# Nanobody replacements against ribosomal protein bS16

Target, small ribosomal subunit protein bS16 from Pseudomonadota: MSLKIRLSRGGKKSQPCYRIVVANSTSPRDGKFIENIGYYHPTLPDTGKRLSLDSERFLYWFKIGARPTDRVARLAHKTSELKAVVSEFFNPQKNKKSKESN

Starting nanobody, numbered sequentially along the chain: QVQLQESGGGLVQAGDSLRLSCAASGRILSSDIMGWFRQAPGKEREFVAASGSYTAYDDSVKGRFTISRNNAKNTVYLQMNSLKPEDTAVYYCVAVVDLDTSGNPYGDFKKYWGQGTQVTVSS

Modelled complex:
Amino acid sequence: MSLKIRLSRGGKKSQPCYRIVVANSTSPRDGKFIENIGYYHPTLPDTGKRLSLDSERFLYWFKIGARPTDRVARLAHKTSELKAVVSEFFNPQKNKKSKESN
Amino acid sequence: QVQLQESGGGLVQAGDSLRLSCAASGRILSSDIMGWFRQAPGKEREFVAASGSYTAYDDSVKGRFTISRNNAKNTVYLQMNSLKPEDTAVYYCVAVVDLDTSGNPYGDFKKYWGQGTQVTVSS
């Protein structure tokens, strides 16, 4: 499945910032994307300003089949809204429940 | 449960239009998500468009493709204008059905796929 939720790099070398975007995996990592659903500023103090993630948009794309990268899954796990949704990435079982039917 | 059947594919020339249809059998509510993915030979299946609470498109098809939905017929459409050879692919319909009737957005859901319809765009 080609749909991913991933980081797209921006900002300066000494002040990196990332958009959290939904994109096809066939697109360049820092290129085209479908939707921007948040940001991550790793150089800011950990006072709640480092991460913004739209939980409703994340869940929408997750249901369609978007798979968060490991980095995005860790960020989503820090939010109360998405912690349970992404918990499988921290207790990995190869047989992920996907609710797909043919 | 739910079965999806695509139709409307075919062979056309660059610049032509096609309209794909996907009819669902079974229970699909207007609030459930329906959309389209495509897969070219040797490539991963990629997102094209989805409808639901709002409409989304991959950037490569914006302005050329339009998704629409007829809830009375339980059918989603993809109007594809200004077709290009890179649009050549098998187009798959997808439906995401919410299984939790209590309105819990984090409740269970199920995803269904159609069998696909071939679209070929010659230069």
């Amino acid at each position: 499945m080609s749909l991913k939720i991933r980081l797209s790099r921006g900002g300066k070398k000494s002040q990196p910032c990332y958009r959290i975007v939904v994109a096809n995996s066939t697109s360049p990592r820092d290129g085209k994307f479908i939707e921007n659903i948040g940001y991550y500023h790793p150089t800011l103090p950990d006072t709640g300003k480092r991460l913004s993630l739209d939980s409703e948009r994340f869940l929408y794309w997750f249901k369609i089949g978007a798979r968060p990268t490991d980095r995005v899954a860790r960020l989503a796990h820090k939010t109360s809204e998405l912690k349970a949704v992404v918990s499988e990435f921290f207790n990995p079982q190869k047989n992920k429940k996907s609710k797909e039917s043919n | 449960q739910v079965q999806l059947q695509e139709s409307g594919g075919g062979l056309v020339q660059a610049g032509d239009s096609l309209r794909l249809s996907c009819a669902a059998s079974g229970r699909i509510l207007s609030s459930d998500i329906m959309g389209w993915f495509r897969q070219a030979p040797g490539k991963e299946r990629e997102f094209v468009a989805a409808s639901g609470s709002y409409t989304a498109y991959d950037d490569s098809v914006k302005g050329r493709f339009t998704i629409s939905r007829n809830n009375a017929k339980n059918t989603v459409y993809l109007q594809m204008n200004s077709l290009k050879p890179e649009d050549t692919a098998v187009y798959y319909c997808v439906a995401v059905v919410d299984l939790d009737t209590s309105g819990n957005p984090y409740g269970d859901f199920k995803k269904y796929w159609g069998q696909g319809t071939q679209v070929t765009v010659s230069s």

All structures and binding changes here are computational predictions, not experimental observations.

## Step 1: Phe109→Tyr

Phe109, in the nanobody's CDR3, rested against the target's Lys63. The replacement was predicted to bind far better and became the reference. Tyrosine kept that contact, and framework Phe37 gained one with the target's Leu3. An aromatic ring suits lysine's long hydrocarbon stem, but the contacts did not reveal why the added hydroxyl mattered so much.

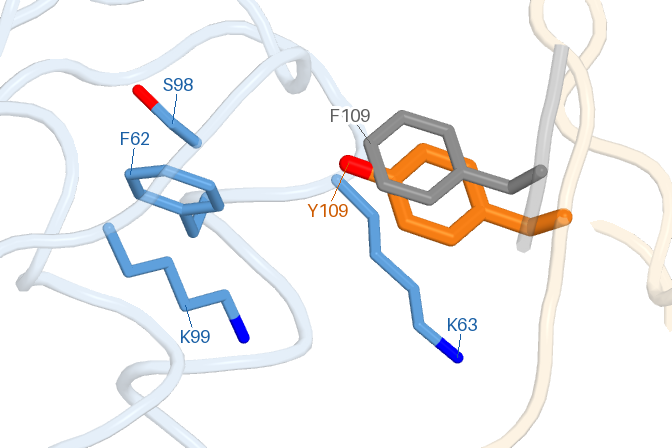
Phe109→Tyr near the target's Phe62 and Lys63, with the old side chain gray, the new one orange and target residues blue. In every panel, a dashed line is a polar contact in that particular model; only those that persist from model to model count as bonds in the text.

## Step 2: Pro105→Trp

The backbone of CDR3 Pro105 hydrogen-bonded to the target's Lys63. This replacement was computed to be unfavorable. Tryptophan reached the target's Ser55, Leu59 and Glu81, but the hydrogen bond disappeared and neighboring Tyr106 lost its contact with Glu81. The large ring may have intruded on Tyr106's patch while removing proline's restraint on the loop.

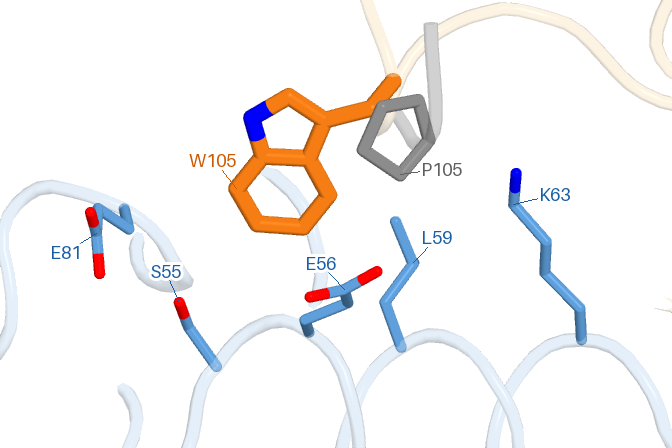
Pro105→Trp with the target's Ser55, Leu59, Lys63 and Glu81.

## Step 3: Ile33→Thr and Tyr109→His

Ile33, in CDR1, lay against the target's Tyr60 and Ile64, while Tyr109 covered its Lys63. Together, the replacements had a negative predicted effect. His109 still met Lys63, but Thr33 retained only Ile64, and CDR2 Tyr54 lost a backbone hydrogen bond to the target's Tyr60. Either smaller, more polar side chain could have covered the helix less well.

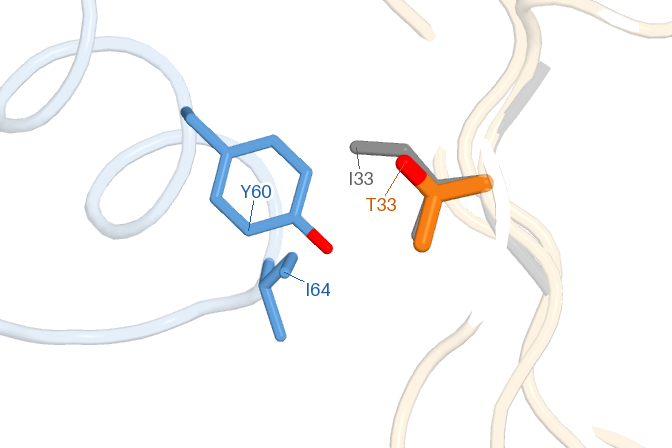
Ile33→Thr beside the target's Tyr60 and Ile64.

## Step 4: Ile33→Val and Tyr109→Asp

The same residues, touching the target's Tyr60, Ile64 and Lys63, were changed again. The variant was predicted to bind far worse, and no reliable binding arrangement emerged. Aspartate might seem a natural partner for lysine, but it offers little surface for the stem to lie on. Its effect could not be separated from valine's.

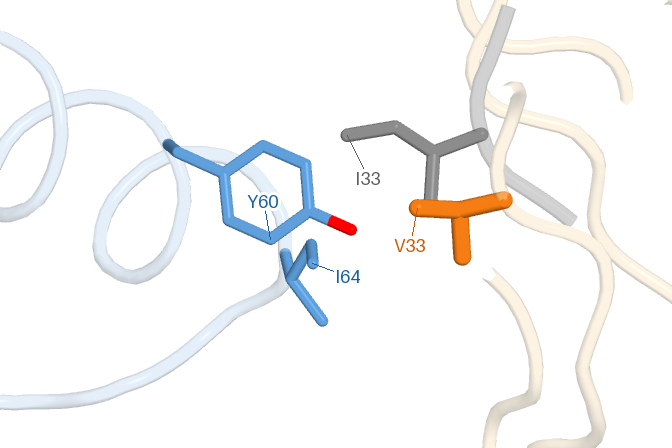
Ile33→Val beside the target's Tyr60 and Ile64.

## Step 5: Val96→Phe

Val96, in CDR3, also contacted the target's Lys63. Phenylalanine here was computed to be highly unfavorable, leaving the nanobody's placement uncertain. A plausible explanation was that the space against the helix fitted valine but could not hold a ring.

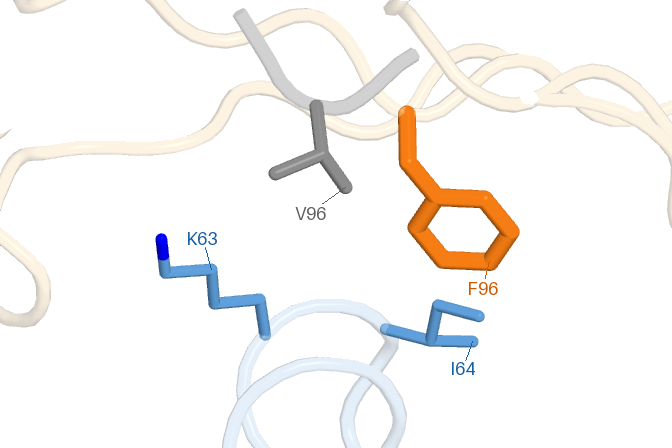
Val96→Phe near the target's Lys63 and Ile64.

## Step 6: Tyr109→Thr

This time Tyr109, lying against the target's Lys63, was replaced alone. The predicted effect was strongly negative. Threonine still touched Lys63, but contacts shifted elsewhere: framework Arg45 lost its backbone pairing with the target's Ser2, and CDR2 Asp59 lost a salt bridge to its Lys32. A hydroxyl without the ring apparently could not keep the nanobody seated the same way.

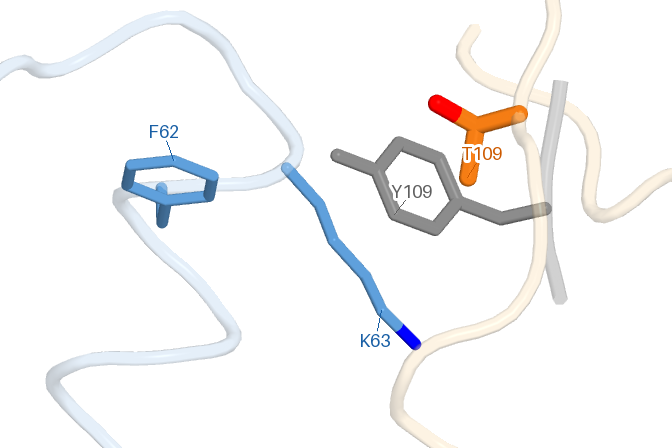
Tyr109→Thr with the target's Phe62 and Lys63.

## Step 7: Ile33→Val and Tyr106→Asp

Ile33 touched the target's Tyr60 and Ile64. CDR3 Tyr106 lay on the target's Leu59 and Glu81 and hydrogen-bonded to its Ser55. The pair was predicted to bind much worse. Val33 preserved both contacts, whereas Asp106 only grazed the target's Ala84 and Val85. Aspartate was the likelier culprit, bringing a short, negative side chain to a partly nonpolar patch beside a glutamate.

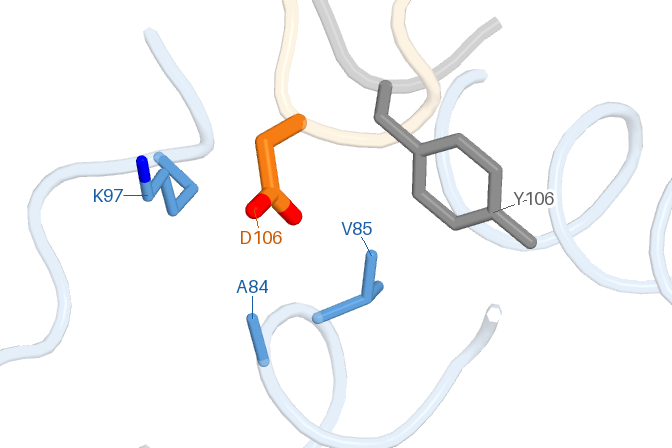
Tyr106→Asp with the target's Ala84, Val85 and Lys97, the old binder laid onto the new pose.

## Step 8: Tyr57→Leu

Tyr57, in CDR2, made only glancing contact with the target's Ile34. Its replacement was computed to be unfavorable. Leucine was just as peripheral, but nearby Asp59 lost its salt bridge to the target's Lys32. Tyrosine may have helped by supporting the shape of CDR2.

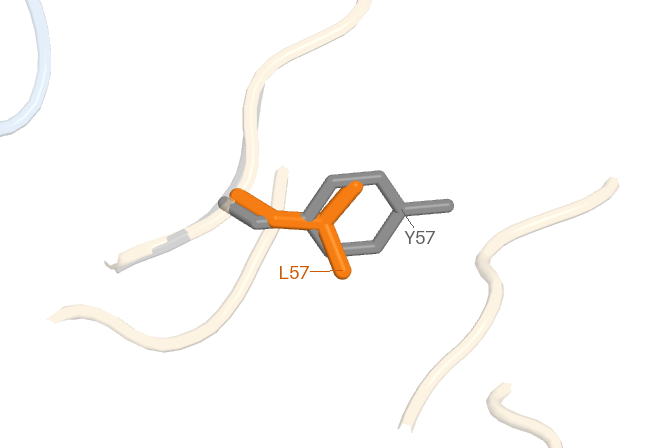
Tyr57→Leu, with no target residue close enough to be drawn.

## Step 9: Gly107→Ala and Tyr109→Phe

CDR3 Gly107 had no consistent target contact, and Tyr109 lay against the target's Lys63. The predicted effect was large and negative. Ala107 stayed off the target and Phe109 kept Lys63, but Phe37's contact with the target's Leu3 disappeared, as did the Asp59 salt bridge. Undoing step 1 could account for this, so alanine's own cost remained unknown.

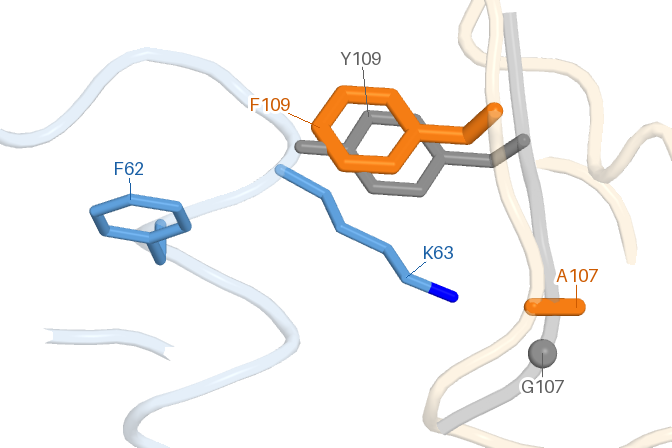
Tyr109→Phe and Gly107→Ala near the target's Phe62 and Lys63.

## Step 10: Tyr54→Met and Tyr106→Asn

Tyr54 touched the target's Arg57 and Tyr60, while Tyr106 met its Ser55, Leu59 and Glu81. This variant was predicted to bind far worse. Met54 retained Arg57 and a backbone hydrogen bond to Tyr60. Asn106 hydrogen-bonded to the backbone of Glu81 but left Leu59. As in step 7, lost nonpolar coverage at binder position 106 was a likely cause, though not an isolated one.

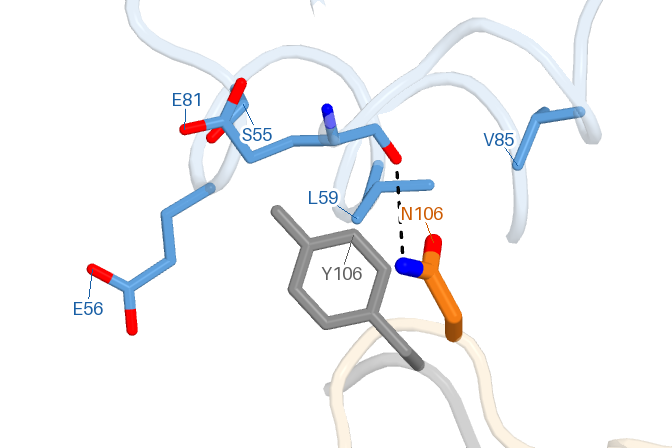
Tyr106→Asn with the target's Ser55, Leu59, Glu81 and Val85.

## Step 11: Ala56→Lys and Lys111→Arg

CDR2 Ala56 touched the target's Trp61, and CDR3 Lys111 hydrogen-bonded to the backbone of its Ile64. The combination was computed to be favorable and became the reference. Lys56 extended across the target's Ile34, Glu35 and Trp61, while Arg111 bonded to the backbone of both Lys63 and Ile64. Lysine's stem suits nonpolar neighbors, and arginine can donate hydrogen bonds to the free carbonyls at a helix end. Either could have supplied the gain.

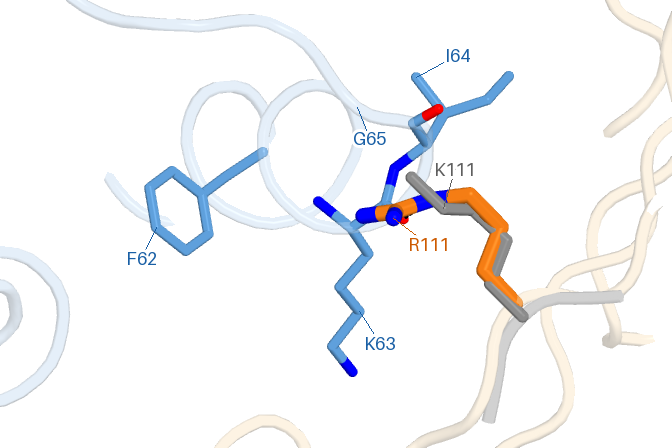
Lys111→Arg beside the target's Phe62, Lys63, Ile64 and Gly65.

## Step 12: Asp58→Lys and Tyr109→Ser

CDR2 Asp58 hydrogen-bonded to the target's Asn24, and Tyr109 covered its Lys63. The pair was computed to be very unfavorable. Lys58 merely brushed the target's Asn24 and Ile34, while Ser109 still touched Lys63. The lost hydrogen bond may have contributed, although step 6 suggested that removing the ring could be enough.

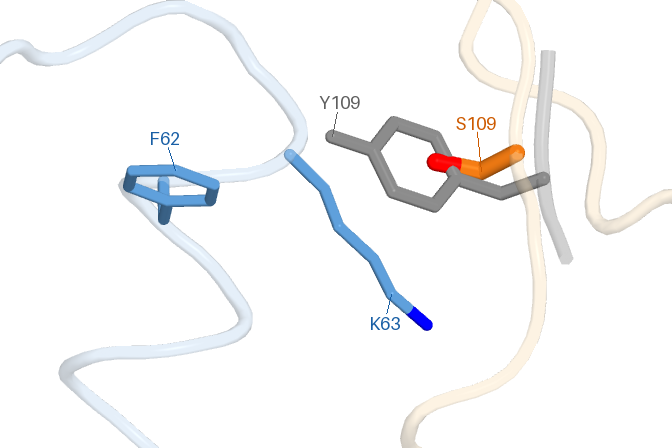
Tyr109→Ser with the target's Phe62 and Lys63.

## Step 13: Tyr106→Ile

In this reference, Tyr106 contacted the target's Leu59, Glu81 and Val85. Predicted binding was essentially unchanged, and the reference was kept. Isoleucine settled among the target's Leu59, Phe62, Lys63 and Val85, while Pro105 lost its hydrogen bond to Lys63. This pocket seemed to need hydrophobic bulk more than a ring specifically.

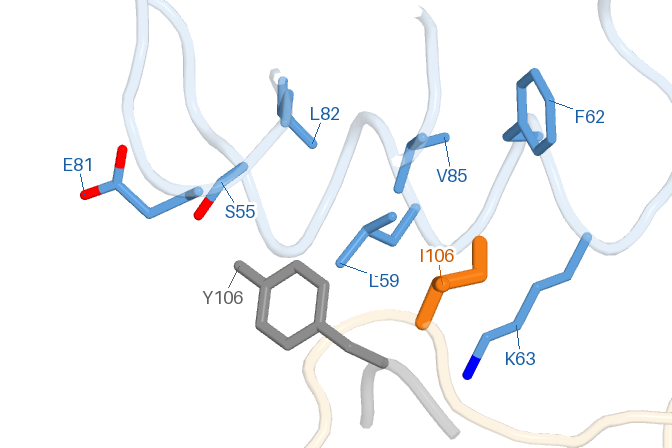
Tyr106→Ile among the target's Leu59, Phe62, Lys63, Glu81 and Val85.

## Step 14: Asp59→Gln and Arg111→Lys

Asp59 formed a salt bridge with the target's Lys32, and Arg111 bonded to the backbone of its Lys63 and Ile64. The predicted effect was roughly neutral, so neither replacement was kept. Gln59 stayed against Lys32 and hydrogen-bonded to the backbone of the target's Phe33, while Lys111 only skimmed the helix end. Either the new bond offset the losses, or the salt bridge and arginine contributed less than their contacts suggested.

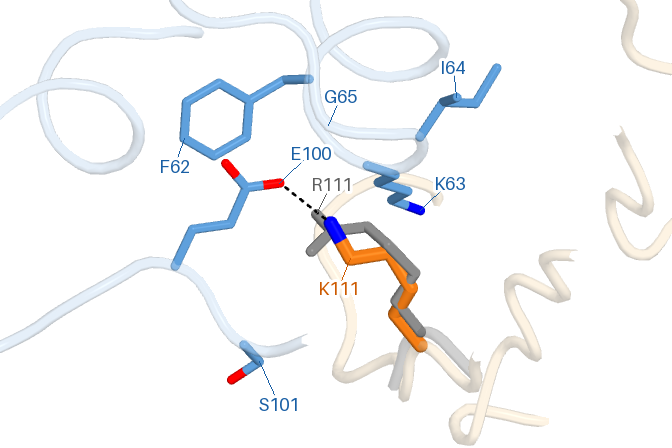
Arg111→Lys near the target's Lys63, Ile64, Gly65, Glu100 and Ser101.

## Step 15: Tyr54→Gly and Tyr106→Leu

Tyr54 rested on the target's Arg57, and Tyr106 on its Leu59, Glu81 and Val85. The variant was predicted to bind about as well as the reference, which stayed in place. Leu106 made the same contacts as isoleucine had. Gly54 hardly reached the target, but the backbones of binder Gly52 and Ser53 gained hydrogen bonds to the target's Tyr60 and Arg57, respectively, perhaps compensating for the missing ring.

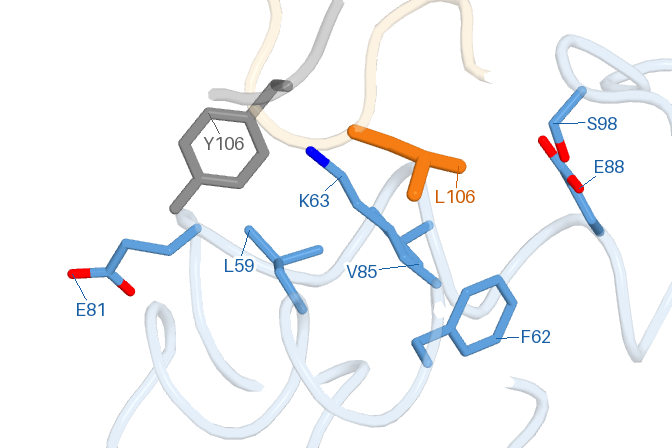
Tyr106→Leu with the target's Leu59, Phe62, Lys63, Glu81 and Val85.

## Step 16: Val96→Tyr and Tyr109→Phe

Val96 touched the target's Lys63 and Ile64, and Tyr109 also met Lys63. The predicted effect was severely negative, with no dependable model of the complex. Both replacements echoed earlier liabilities: a ring at binder position 96 and a missing hydroxyl at 109.

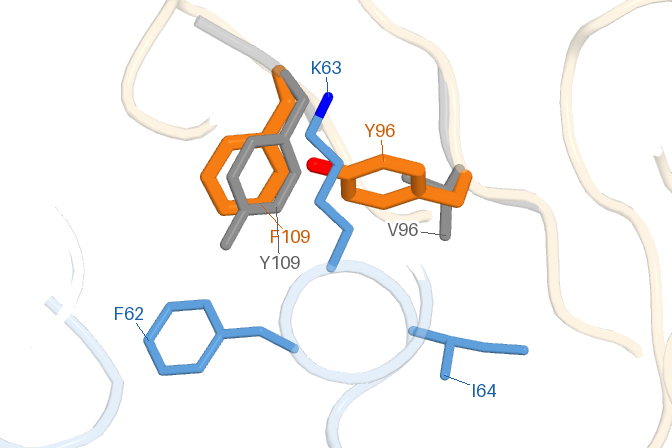
Tyr109→Phe and Val96→Tyr near the target's Phe62, Lys63 and Ile64, the variant laid onto the earlier design's pose.

## Step 17: Ile33→Gln and Tyr54→Lys

Ile33 lay against the target's Tyr60 and Ile64, and Tyr54 against its Arg57. The pair was predicted to bind better and became the reference. Gln33 stayed on Tyr60 and hydrogen-bonded to its backbone, while CDR2 Ala50 gained contact with that tyrosine. Lys54 remained against Arg57 despite their like charges. Glutamine's reach, greater than that of threonine or valine, offered the more plausible explanation, but it was not tested alone.

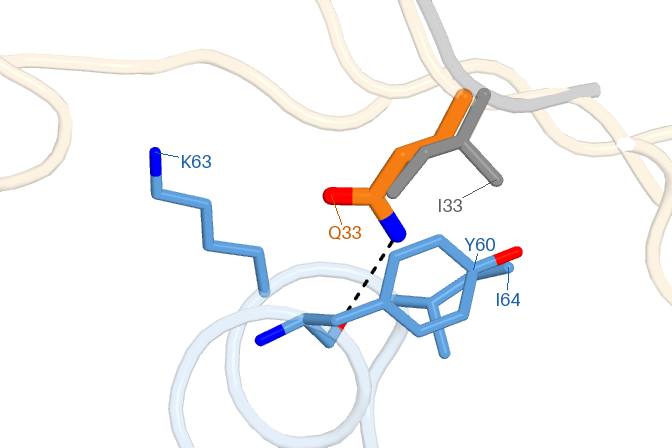
Ile33→Gln with the target's Tyr60, Lys63 and Ile64.

## Step 18: Ala50→Pro

Ala50 sat against the target's Tyr60. Proline here was computed to be strongly unfavorable. It made only marginal contact, and both Gln33 and the backbone of binder Ser51 lost their hydrogen bonds to Tyr60. With its constrained backbone and missing amide hydrogen, proline probably distorted the start of CDR2.

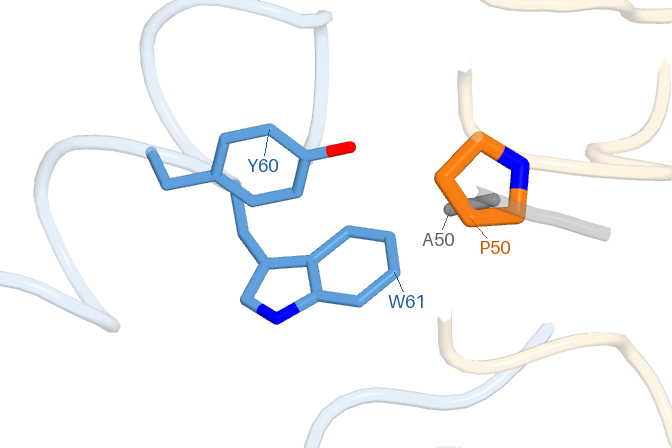
Ala50→Pro near the target's Tyr60 and Trp61.

## Step 19: Arg111→Tyr

Arg111 now hydrogen-bonded to the backbone of the target's Phe62, Lys63 and Ile64. The tyrosine variant was predicted to bind far worse and could not be placed with confidence. Since lysine had been tolerated, the helix end seemed to prefer a flexible, positive side chain to a rigid, neutral ring.

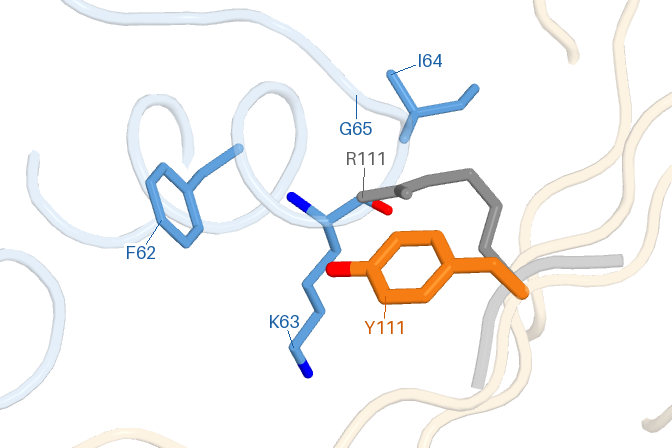
Arg111→Tyr at the target's Phe62, Lys63, Ile64 and Gly65, the variant laid onto the earlier design's pose.

## The resulting design

The best design came from step 17 and carried Ile33→Gln, Tyr54→Lys, Ala56→Lys, Phe109→Tyr and Lys111→Arg. It was predicted to bind far better than the starting nanobody, with a confidently modelled interface.

Final sequence: QVQLQESGGGLVQAGDSLRLSCAASGRILSSDQMGWFRQAPGKEREFVAASGSKTKYDDSVKGRFTISRNNAKNTVYLQMNSLKPEDTAVYYCVAVVDLDTSGNPYGDYKRYWGQGTQVTVSS

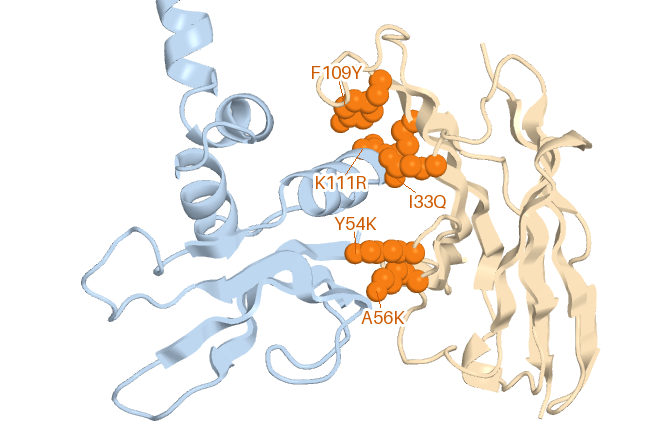
The final complex, with the target pale blue, the binder pale orange and side chains that differ from the start as orange spheres.

## What this target wants from a binder

The predictions favored close coverage of the target's helix from Arg57 to Ile64. Around its Lys63 and Ile64, that meant tyrosine at binder position 109, compact valine at 96, proline at 105, and arginine or lysine at 111. Binder position 106 suited tyrosine, isoleucine or leucine against the target's Leu59 and Val85.

At the target's Tyr60, the favored arrangement had binder Gln33 and Ala50, while binder position 54 appeared permissive. Binder Lys56 spanned the target's Ile34, Glu35 and Trp61. Gln33 and Lys56 were each supported only as part of a pair.

The modelled interface also used binder Asp58 at the target's Asn24, and framework Phe37, Glu44, Arg45, Phe47 and Trp113 along the target's N-terminus. Those framework residues were never varied.

In the binder, the predictions argued against aromatic rings at 96, 105 or 111, proline at 50, leucine at 57 and every tested alternative to Tyr109. Short polar residues at 106 also looked costly, though they appeared only alongside other replacements.